# Antibody variants against ribosomal protein uL23

The target is large ribosomal subunit protein uL23 from a Planctomycetota bacterium: MRKVKKPPSASRPCGPVLDPHQVIMAPLITEKMNNMAETSRTYAFQVNPWATKPEIKRAVEILFGVKVSGVRTMNCRGKTRSYRFRLGRLSHWKKAYVTLDPESKPIELF

The starting antibody Fv, numbered sequentially along each chain, is: VH: QVQLQQPGTDLVKPGASVKLSCKASGYIFTFYNMHWVKQRPGQGLEWIGNINPGNGDTNQNEKFKNKATLTVDKSSSTAYMHLSSLTSEDSAVYYCAIMTRGRDYWGQGTTLTVSS VL: DIVMTQSQKFMSTSVGDRVSVTCKASQNINKDVAWYQQKPGQSPKALIYSASNRASGVPDRFTGSGSGTDFTLTISDVQSEDLTEYFCEQDYSETLTFGGGTKLEIK

Structure prediction before any mutation:
Amino acid sequence: MRKVKKPPSASRPCGPVLDPHQVIMAPLITEKMNNMAETSRTYAFQVNPWATKPEIKRAVEILFGVKVSGVRTMNCRGKTRSYRFRLGRLSHWKKAYVTLDPESKPIELF
Amino acid sequence: QVQLQQPGTDLVKPGASVKLSCKASGYIFTFYNMHWVKQRPGQGLEWIGNINPGNGDTNQNEKFKNKATLTVDKSSSTAYMHLSSLTSEDSAVYYCAIMTRGRDYWGQGTTLTVSS
Amino acid sequence: DIVMTQSQKFMSTSVGDRVSVTCKASQNINKDVAWYQQKPGQSPKALIYSASNRASGVPDRFTGSGSGTDFTLTISDVQSEDLTEYFCEQDYSETLTFGGGTKLEIK
């Protein structure tokens, strides 16, 4: 069958600037029931598996007009919860936790 | 001000096909699956399927696998549902919707009438 | 597919009463249930998601409960505008399914 693309390594050279919509694929948090945004200014996103932390930071800042102080990423496997909210599911996908500067406005999805 | 704009009515003949539209605005189109829901007059809600507007992937109710085809046009932020081989059983209101952890947003629905 | 059964198609109640609408899933779906309200001629409106979380702007008189296979939407202090139709819906699987609906009517 077709080849499954592997995530890039941590040392992958920077390529051309990706469109922010190609980098940030979906929010994993919402307006309520996610204390991380309220308590630590941290938001979760499903991101392009090829995206680097600097690309994720830049894309979030461009899309939302915010200031990012930190990005953490994880490679994830398996089904995400609740199909009502999620854009499809890959066998392997990448999650980013994006922390805003204390002075930054919050992220607003709407 | 999230909006999902659907035409109010569409009138078609049996055996024909129709392409129903849902134009989205007020949010990032690629962040949320677009869901399609059927409701026949006086009946309950029936989930048809959804589409990931970022990559075009779909999940569909098996009942509609050979009836409905879901597509998107990212450049116009518009979702489409193509219904084929129309019969009177396809006469219904068709809704598009996005579902978020805060609230849902639904179009007003398109009333499709398949005249015999 | 996961079948969602609302055993009562109609329920009679009065303004000021407390009423409970039930929904039973054909298998364990954890808490992956939403509840919708639909007034005649209008689009559905989400009331509850994840069995018990109230959607934005929904009055406190709407509460959801249950886990596994048995789920309940409770309306306390029923108002006249609540006398309409309610649907449960599961999102445990890739194929979302709705219950058949329950219409609340004045006694």
């Amino acid at each position: 069958m077709r080849k499954v693309k592997k995530p890039p390594s941590a040392s992958r050279p920077c390529g051309p600037v990706l469109d922010p919509h190609q980098v940030i694929m979906a929010p994993l948090i919402t307006e309520k029931m996610n204390n991380m945004a309220e308590t630590s200014r941290t938001y979760a996103f499903q991101v392009n598996p090829w995206a680097t932390k600097p690309e994720i930071k830049r894309a979030v800042e461009i899309l939302f007009g915010v200031k990012v102080s930190g990005v953490r990423t994880m490679n994830c496997r398996g089904k995400t919860r609740s199909y009502r909210f999620r854009l499809g599911r890959l066998s392997h996908w990448k999650k980013a936790y994006v922390t805003l500067d204390p002075e930054s406005k919050p992220i607003e999805l709407f | 001000q999230v909006q999902l704009q659907q035409p109010g009515t569409d009138l078609v003949k049996p055996g024909a096909s129709v392409k129903l539209s849902c134009k989205a605005s007020g949010y990032i189109f690629t962040f949320y699956n677009m869901h399609w829901v059927k409701q026949r007059p006086g009946q309950g809600l029936e989930w048809i399927g959804n589409i990931n507007p970022g990559n075009g992937d779909t999940n569909q109710n098996e009942k509609f696998k050979n009836k409905a085809t879901l597509t998107v046009d990212k450049s116009s932020s518009t979702a489409y549902m193509h219904l084929s081989s129309l019969t009177s059983e396809d006469s219904a209101v068709y809704y598009c919707a996005i579902m978020t952890r805060g609230r849902d947003y639904w179009g007003q629905g398109t009333t499709l009438t398949v005249s015999s | 597919d996961i079948v969602m059964t609302q055993s009562q198609k109609f329920m009679s109640t009065s303004v000021g009463d407390r009423v409970s609408v039930t929904c039973k899933a054909s298998q364990n779906i954890n808490k992956d249930v939403a509840w919708y309200q639909q007034k005649p001629g209008q689009s559905p409106k989400a009331l509850i998601y994840s069995a018990s979380n109230r959607a934005s702007g929904v009055p406190d008189r709407f509460t959801g409960s249950g886990s596994g296979t048995d789920f309940t939407l409770t309306i306390s202090d029923v108002q006249s505008e609540d006398l309409t139709e309610y649907f449960c819906e599961q999102d445990y699987s890739e194929t979302l399914t709705f219950g058949g609906g329950t219409k609340l009517e004045i006694k």

All structures and binding effects described here are computed predictions, and none has been measured.

## 1. Heavy N33P

Heavy N33, in CDR-H1, hydrogen-bonds to the backbone of target R86 and lies against target L87. With proline here, predicted affinity is essentially unchanged. The ring gives up the hydrogen bond but meets target F85 as well as L87, and heavy H35 and M99 also gain packing. Nonpolar contact may offset the lost bond. The mutation is not kept.

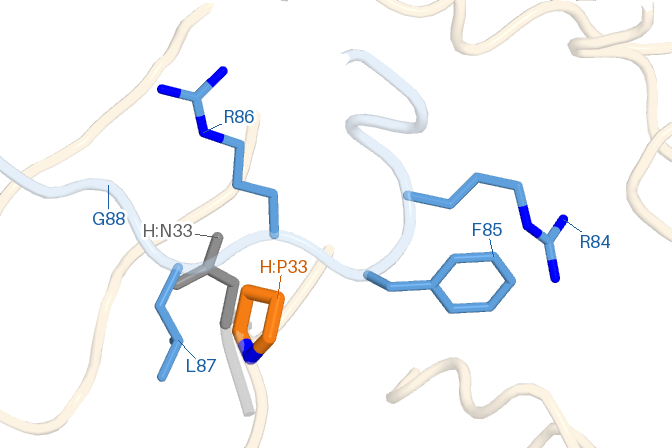
Heavy N33P near target R84 to G88, with the old side chain gray, the new one orange and the target blue. Throughout, dashed lines are the polar contacts of just the one model drawn; only those that persist from model to model count as bonds in the text.

## 2. Heavy D104N

Heavy D104, in CDR-H3, forms a salt bridge with target R84. Predicted affinity falls sharply when it becomes asparagine, and the model finds no reliable binding arrangement. Because the two side chains are nearly the same shape, the missing negative charge is the likely cause. Aspartate stays.

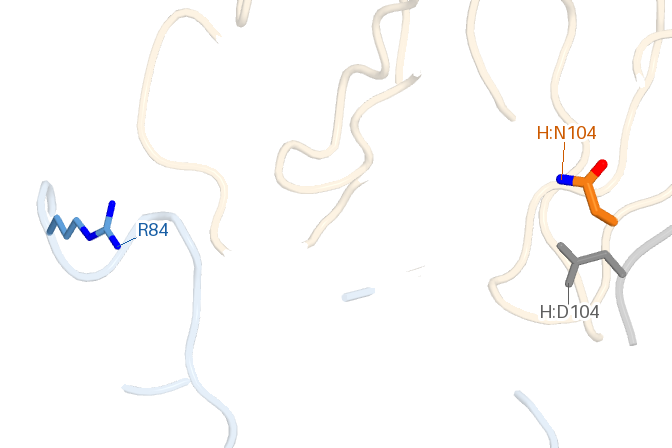
Heavy D104N beside target R84.

## 3. Light S93T

Light S93, in CDR-L3, only grazes target Y83. Threonine is expected neither to help nor to hurt. It makes the same faint contact, while light D91 and L96 lose some packing. The extra methyl group seems to find nothing useful, and serine is retained.

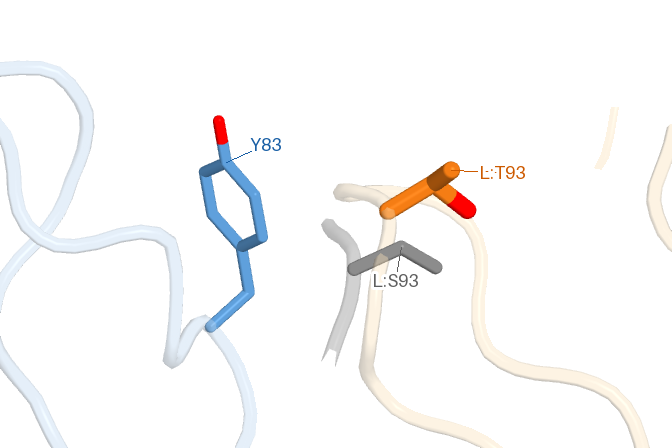
Light S93T beside target Y83.

## 4. Heavy Y105T

Heavy Y105, at the end of CDR-H3, rests against target F110. The threonine variant is a much poorer predicted binder and is discarded. Its position on the target is uncertain, but a short, branched side chain probably cannot replace the broad surface that tyrosine offers the phenyl ring.

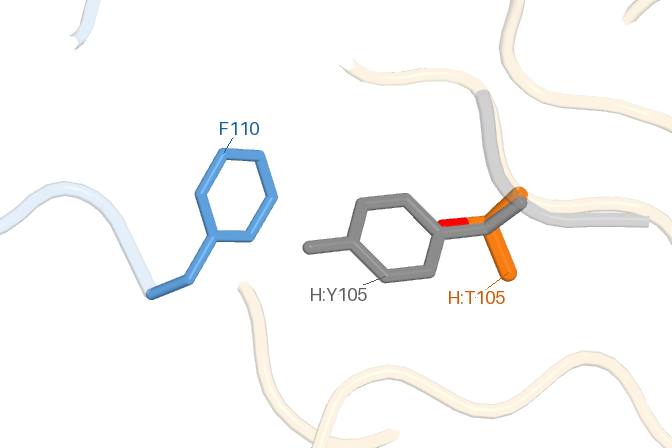
Heavy Y105T, overlaid on the earlier design's pose, with target F110.

## 5. Heavy Y32H

Heavy Y32, in CDR-H1, contacts target P27 and F110. Histidine makes the antibody far less likely to bind, by the model, and yields no dependable complex. Its smaller, more polar ring may be a poor partner for these nonpolar residues. The working design is unchanged.

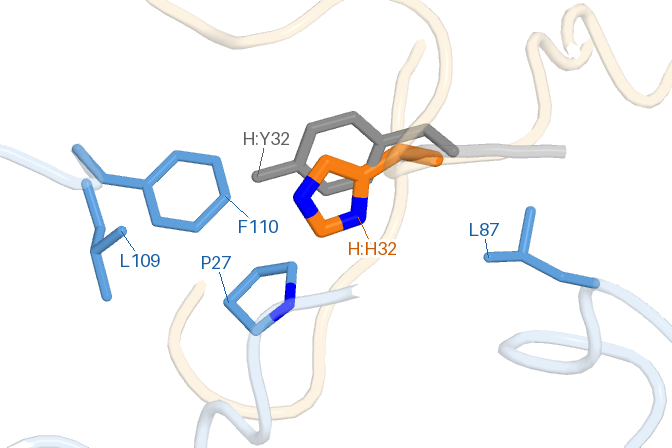
Heavy Y32H with target P27, L87, L109 and F110.

## 6. Light S93N

Asparagine now replaces light S93 at the fringe of target Y83. Predicted affinity stays about level. The new residue makes no consistent contact, and hydrogen bonds from heavy N33 to target R86 and from light D91 to target S82 disappear, though heavy N33 now leans on R86. Those bonds may contribute little. The variant is set aside.

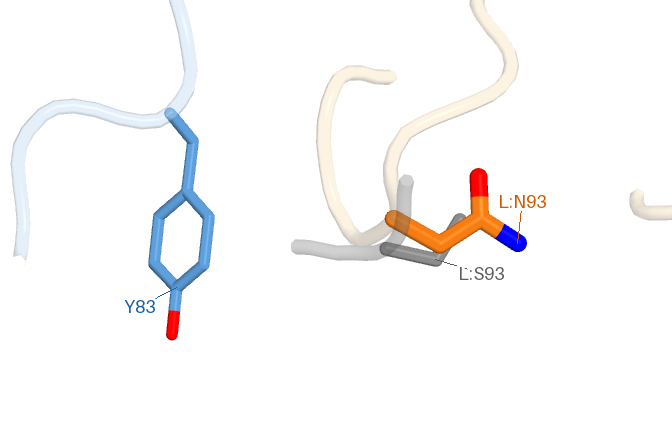
Light S93N near target Y83.

## 7. Light S93A

Alanine removes the hydroxyl of light S93, which lightly brushes target Y83. The model sees no real difference in binding. Alanine still skims that tyrosine, and heavy H35 gains contact with target R84. The hydroxyl appears dispensable, but with nothing gained overall, serine remains.

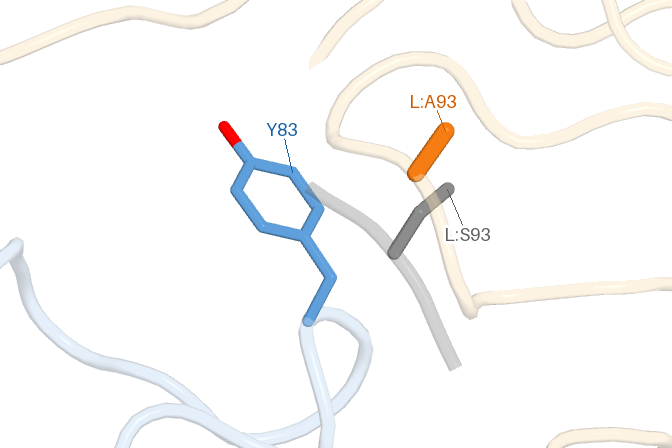
Light S93A beside target Y83.

## 8. Light S93M

Methionine puts a long, flexible side chain in place of light S93 and its marginal contact with target Y83. This mutation is expected to hurt and is dropped. No trustworthy pose emerges. Since alanine, threonine and asparagine are tolerated, the site may accept only compact residues.

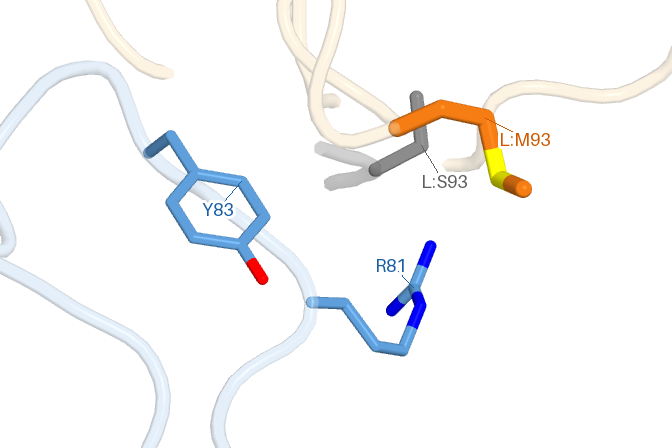
Light S93M with target R81 and Y83.

## 9. Heavy Y32R

Arginine replaces heavy Y32, the ring lying against target P27 and F110. Predicted affinity is far lower, and the model cannot place the antibody with confidence. As with histidine, polarity probably suits this patch badly, and burying a full charge would be especially costly. The mutation is not adopted.

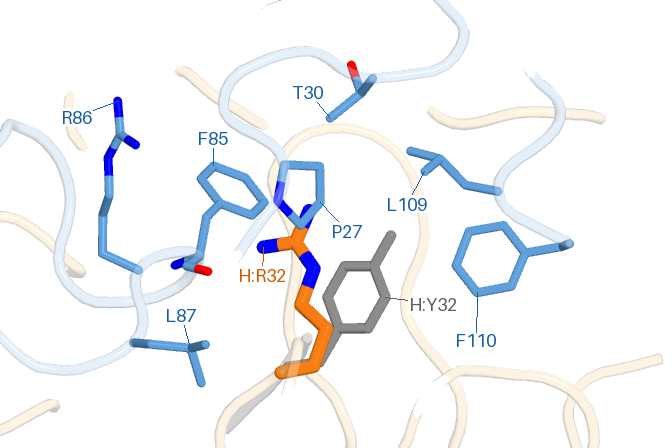
Heavy Y32R, superimposed on the earlier design's pose, with target P27, T30, F85, R86, L87, L109 and F110.

## 10. Heavy Y32F

Phenylalanine keeps the ring that heavy Y32 presents to target P27 and F110 but lacks its hydroxyl. Predicted affinity rises, and this variant becomes the working design. Heavy F32 preserves both contacts and adds target I29, although light D91 loses packing against target S82. Together with histidine and arginine, this suggests that the site prefers a wholly nonpolar ring.

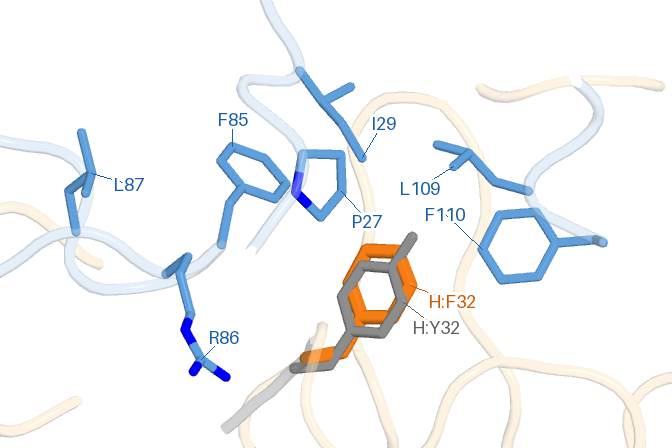
Heavy Y32F among target P27, I29, F85, R86, L87, L109 and F110.

## 11. Heavy R101T

In the working design, heavy R101 of CDR-H3 lies along target I29, T30 and F85, without a salt bridge. Threonine gives a comparable predicted binder. It loses T30, keeps the other contacts and hydrogen-bonds to the backbone of target I29. Arginine's length and charge seem unnecessary, but the mutation is not carried forward.

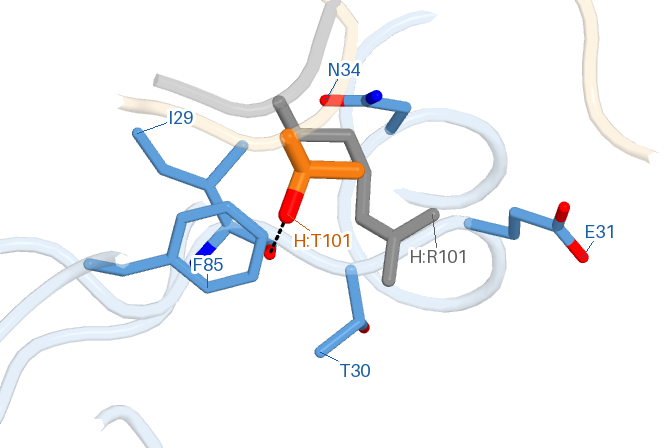
Heavy R101T with target I29, T30, E31, N34 and F85.

## 12. Light E89F

Light E89, at the base of CDR-L3, forms a salt bridge with target R84 in the working design. With phenylalanine, predicted affinity falls steeply and no convincing complex forms. The mutation removes a countercharge and adds bulk near the arginine, and either could be responsible. Glutamate is retained.

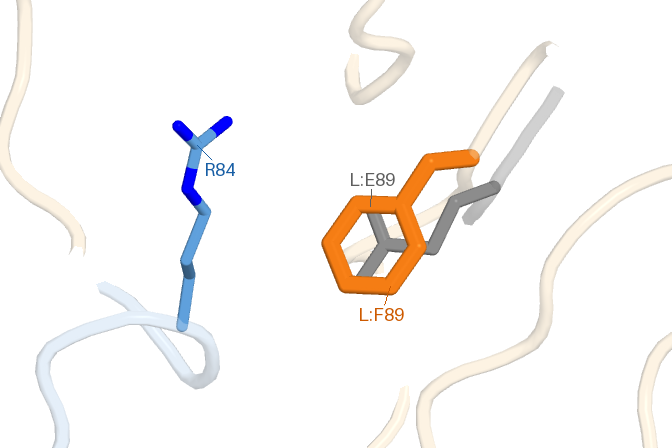
Light E89F beside target R84.

## 13. Heavy R101P

Proline is next in place of heavy R101, the neighbor of target I29, T30 and F85. The variant is more likely to bind, by the model, and joins heavy Y32F in the working design. Heavy P101 sits against target I29 and F85. Threonine reaches the same residues without benefit, so the advantage may come from proline's nonpolar ring or its stiffening of the loop.

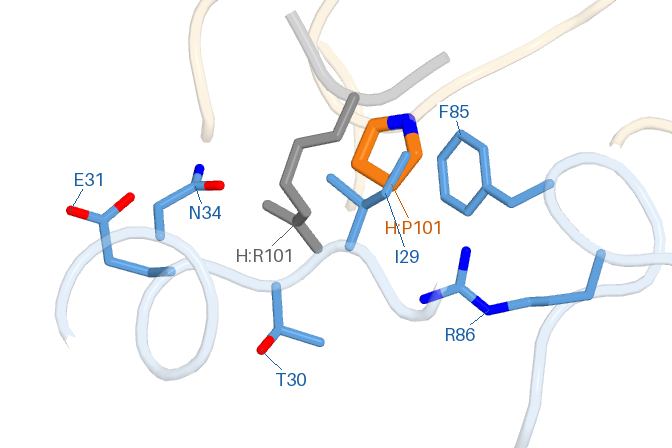
Heavy R101P with target I29, T30, E31, N34, F85 and R86.

## 14. Heavy F31W

Heavy F31, in CDR-H1, nestles among target I24, M25, A26, P27, F64 and L109. Tryptophan is expected to hurt badly, and it leaves the binding arrangement unresolved. A pocket that surrounds phenylalanine so closely probably lacks room for a double ring. Phenylalanine stays.

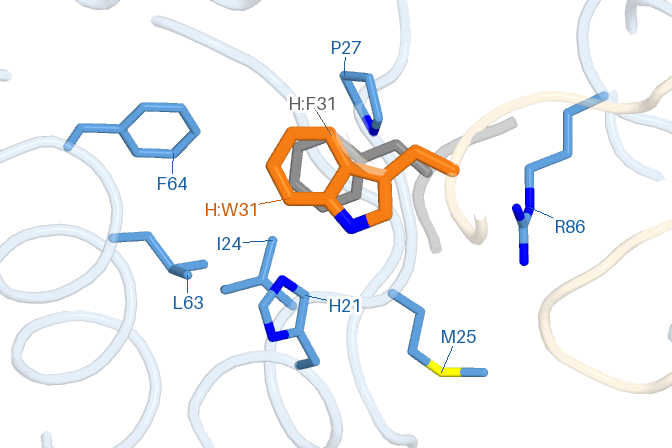
Heavy F31W with target H21, I24, M25, P27, L63, F64 and R86.

## 15. Light D32N

Light D32, in CDR-L1, has no lasting contact with the target. Changing it to asparagine leaves predicted affinity much as it was, and the new residue also stays clear. The same substitution is costly at heavy D104, which suggests that charge matters chiefly where it has a partner. The working design keeps aspartate.

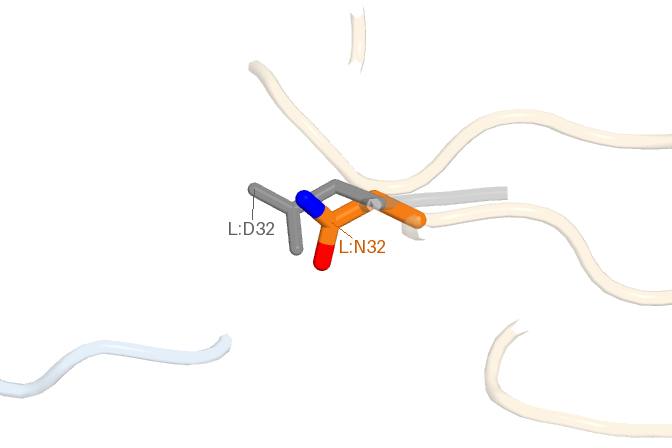
Light D32N, with no target residue near enough to show.

## 16. Light Y49H

Light Y49, a framework residue, makes only glancing contact with target F85 in the working design. The histidine variant is about as likely to bind, by the model. Histidine settles more fully against F85, and light D91 gains a backbone hydrogen bond with target Y83, yet these contacts bring no evident benefit. Either ring seems adequate, and tyrosine remains.

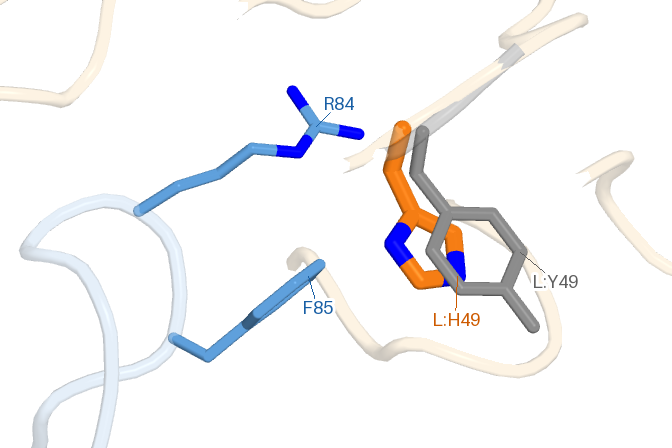
Light Y49H with target R84 and F85.

## 17. Heavy G26I

Heavy G26, in CDR-H1, just brushes target L109 and F110. Predicted affinity is much lower with isoleucine, and the pose becomes unreliable. Such slight contacts do not explain the loss. Glycine may permit a backbone turn that a branched residue cannot adopt, and it stays in place.

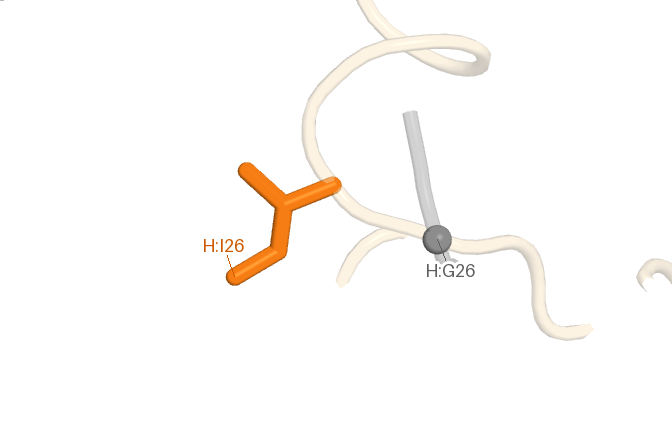
Heavy G26I, with no target residue within drawing range.

## 18. Light A55Y

Light A55, in CDR-L2, does not consistently reach the target. Tyrosine makes a better predicted binder and is kept. The ring itself only skims target R84 and F85. Elsewhere, heavy M99 gains packing against target F85, light D91 forms a backbone hydrogen bond with target Y83, and light E94 forms a salt bridge with target R89. The benefit may therefore be indirect, with tyrosine supporting the surrounding loops.

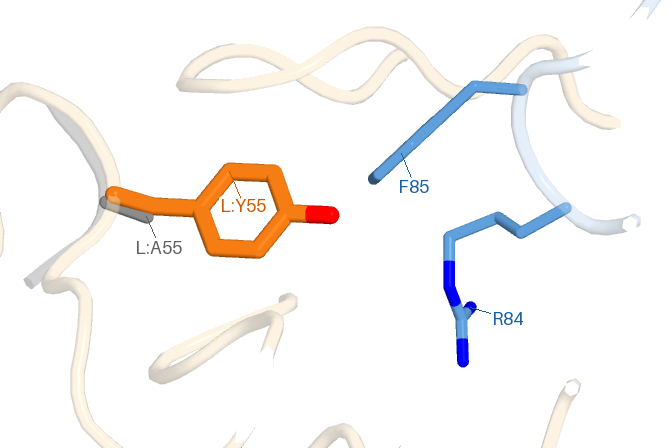
Light A55Y with target R84 and F85.

## The final design

The best design combines heavy Y32F, heavy R101P and light A55Y. Its predicted affinity is much higher than that of the starting antibody, although confidence in the modelled interface is only moderate.

Its sequence is: VH: QVQLQQPGTDLVKPGASVKLSCKASGYIFTFFNMHWVKQRPGQGLEWIGNINPGNGDTNQNEKFKNKATLTVDKSSSTAYMHLSSLTSEDSAVYYCAIMTPGRDYWGQGTTLTVSS VL: DIVMTQSQKFMSTSVGDRVSVTCKASQNINKDVAWYQQKPGQSPKALIYSASNRYSGVPDRFTGSGSGTDFTLTISDVQSEDLTEYFCEQDYSETLTFGGGTKLEIK

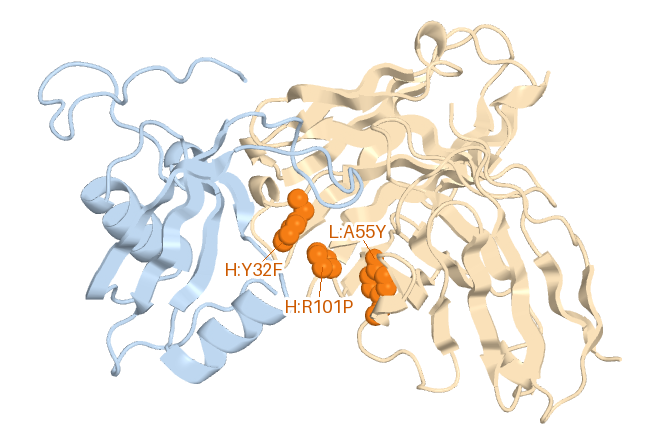
The final complex, with the target pale blue, the antibody pale orange and the mutated side chains as orange spheres.

## What this target wants from a binder

The predictions favor closely fitted aromatic residues on the nonpolar surface around target P27, F64 and F110. Phenylalanine suits heavy 31 and 32, and tyrosine suits heavy 105. They disfavor a larger ring at heavy 31, polar or charged replacements at heavy 32, and a short side chain at heavy 105.

Around target R84, the predictions favor acidic partners. Light E89 and D91 form salt bridges with it in the final complex, while heavy H35 and light Y36 supply hydrogen bonds. Light E89 is best preserved, as is heavy D104, even though the latter's original salt bridge is not evident in the final model.

Near target F85, proline is preferred at heavy 101, where it also meets target I29, and tyrosine at light 55. Heavy 33 and light 32 and 49 tolerate the mutations tried without a predicted gain. At the margins, the model favors keeping glycine at heavy 26 and avoiding a long side chain at light 93.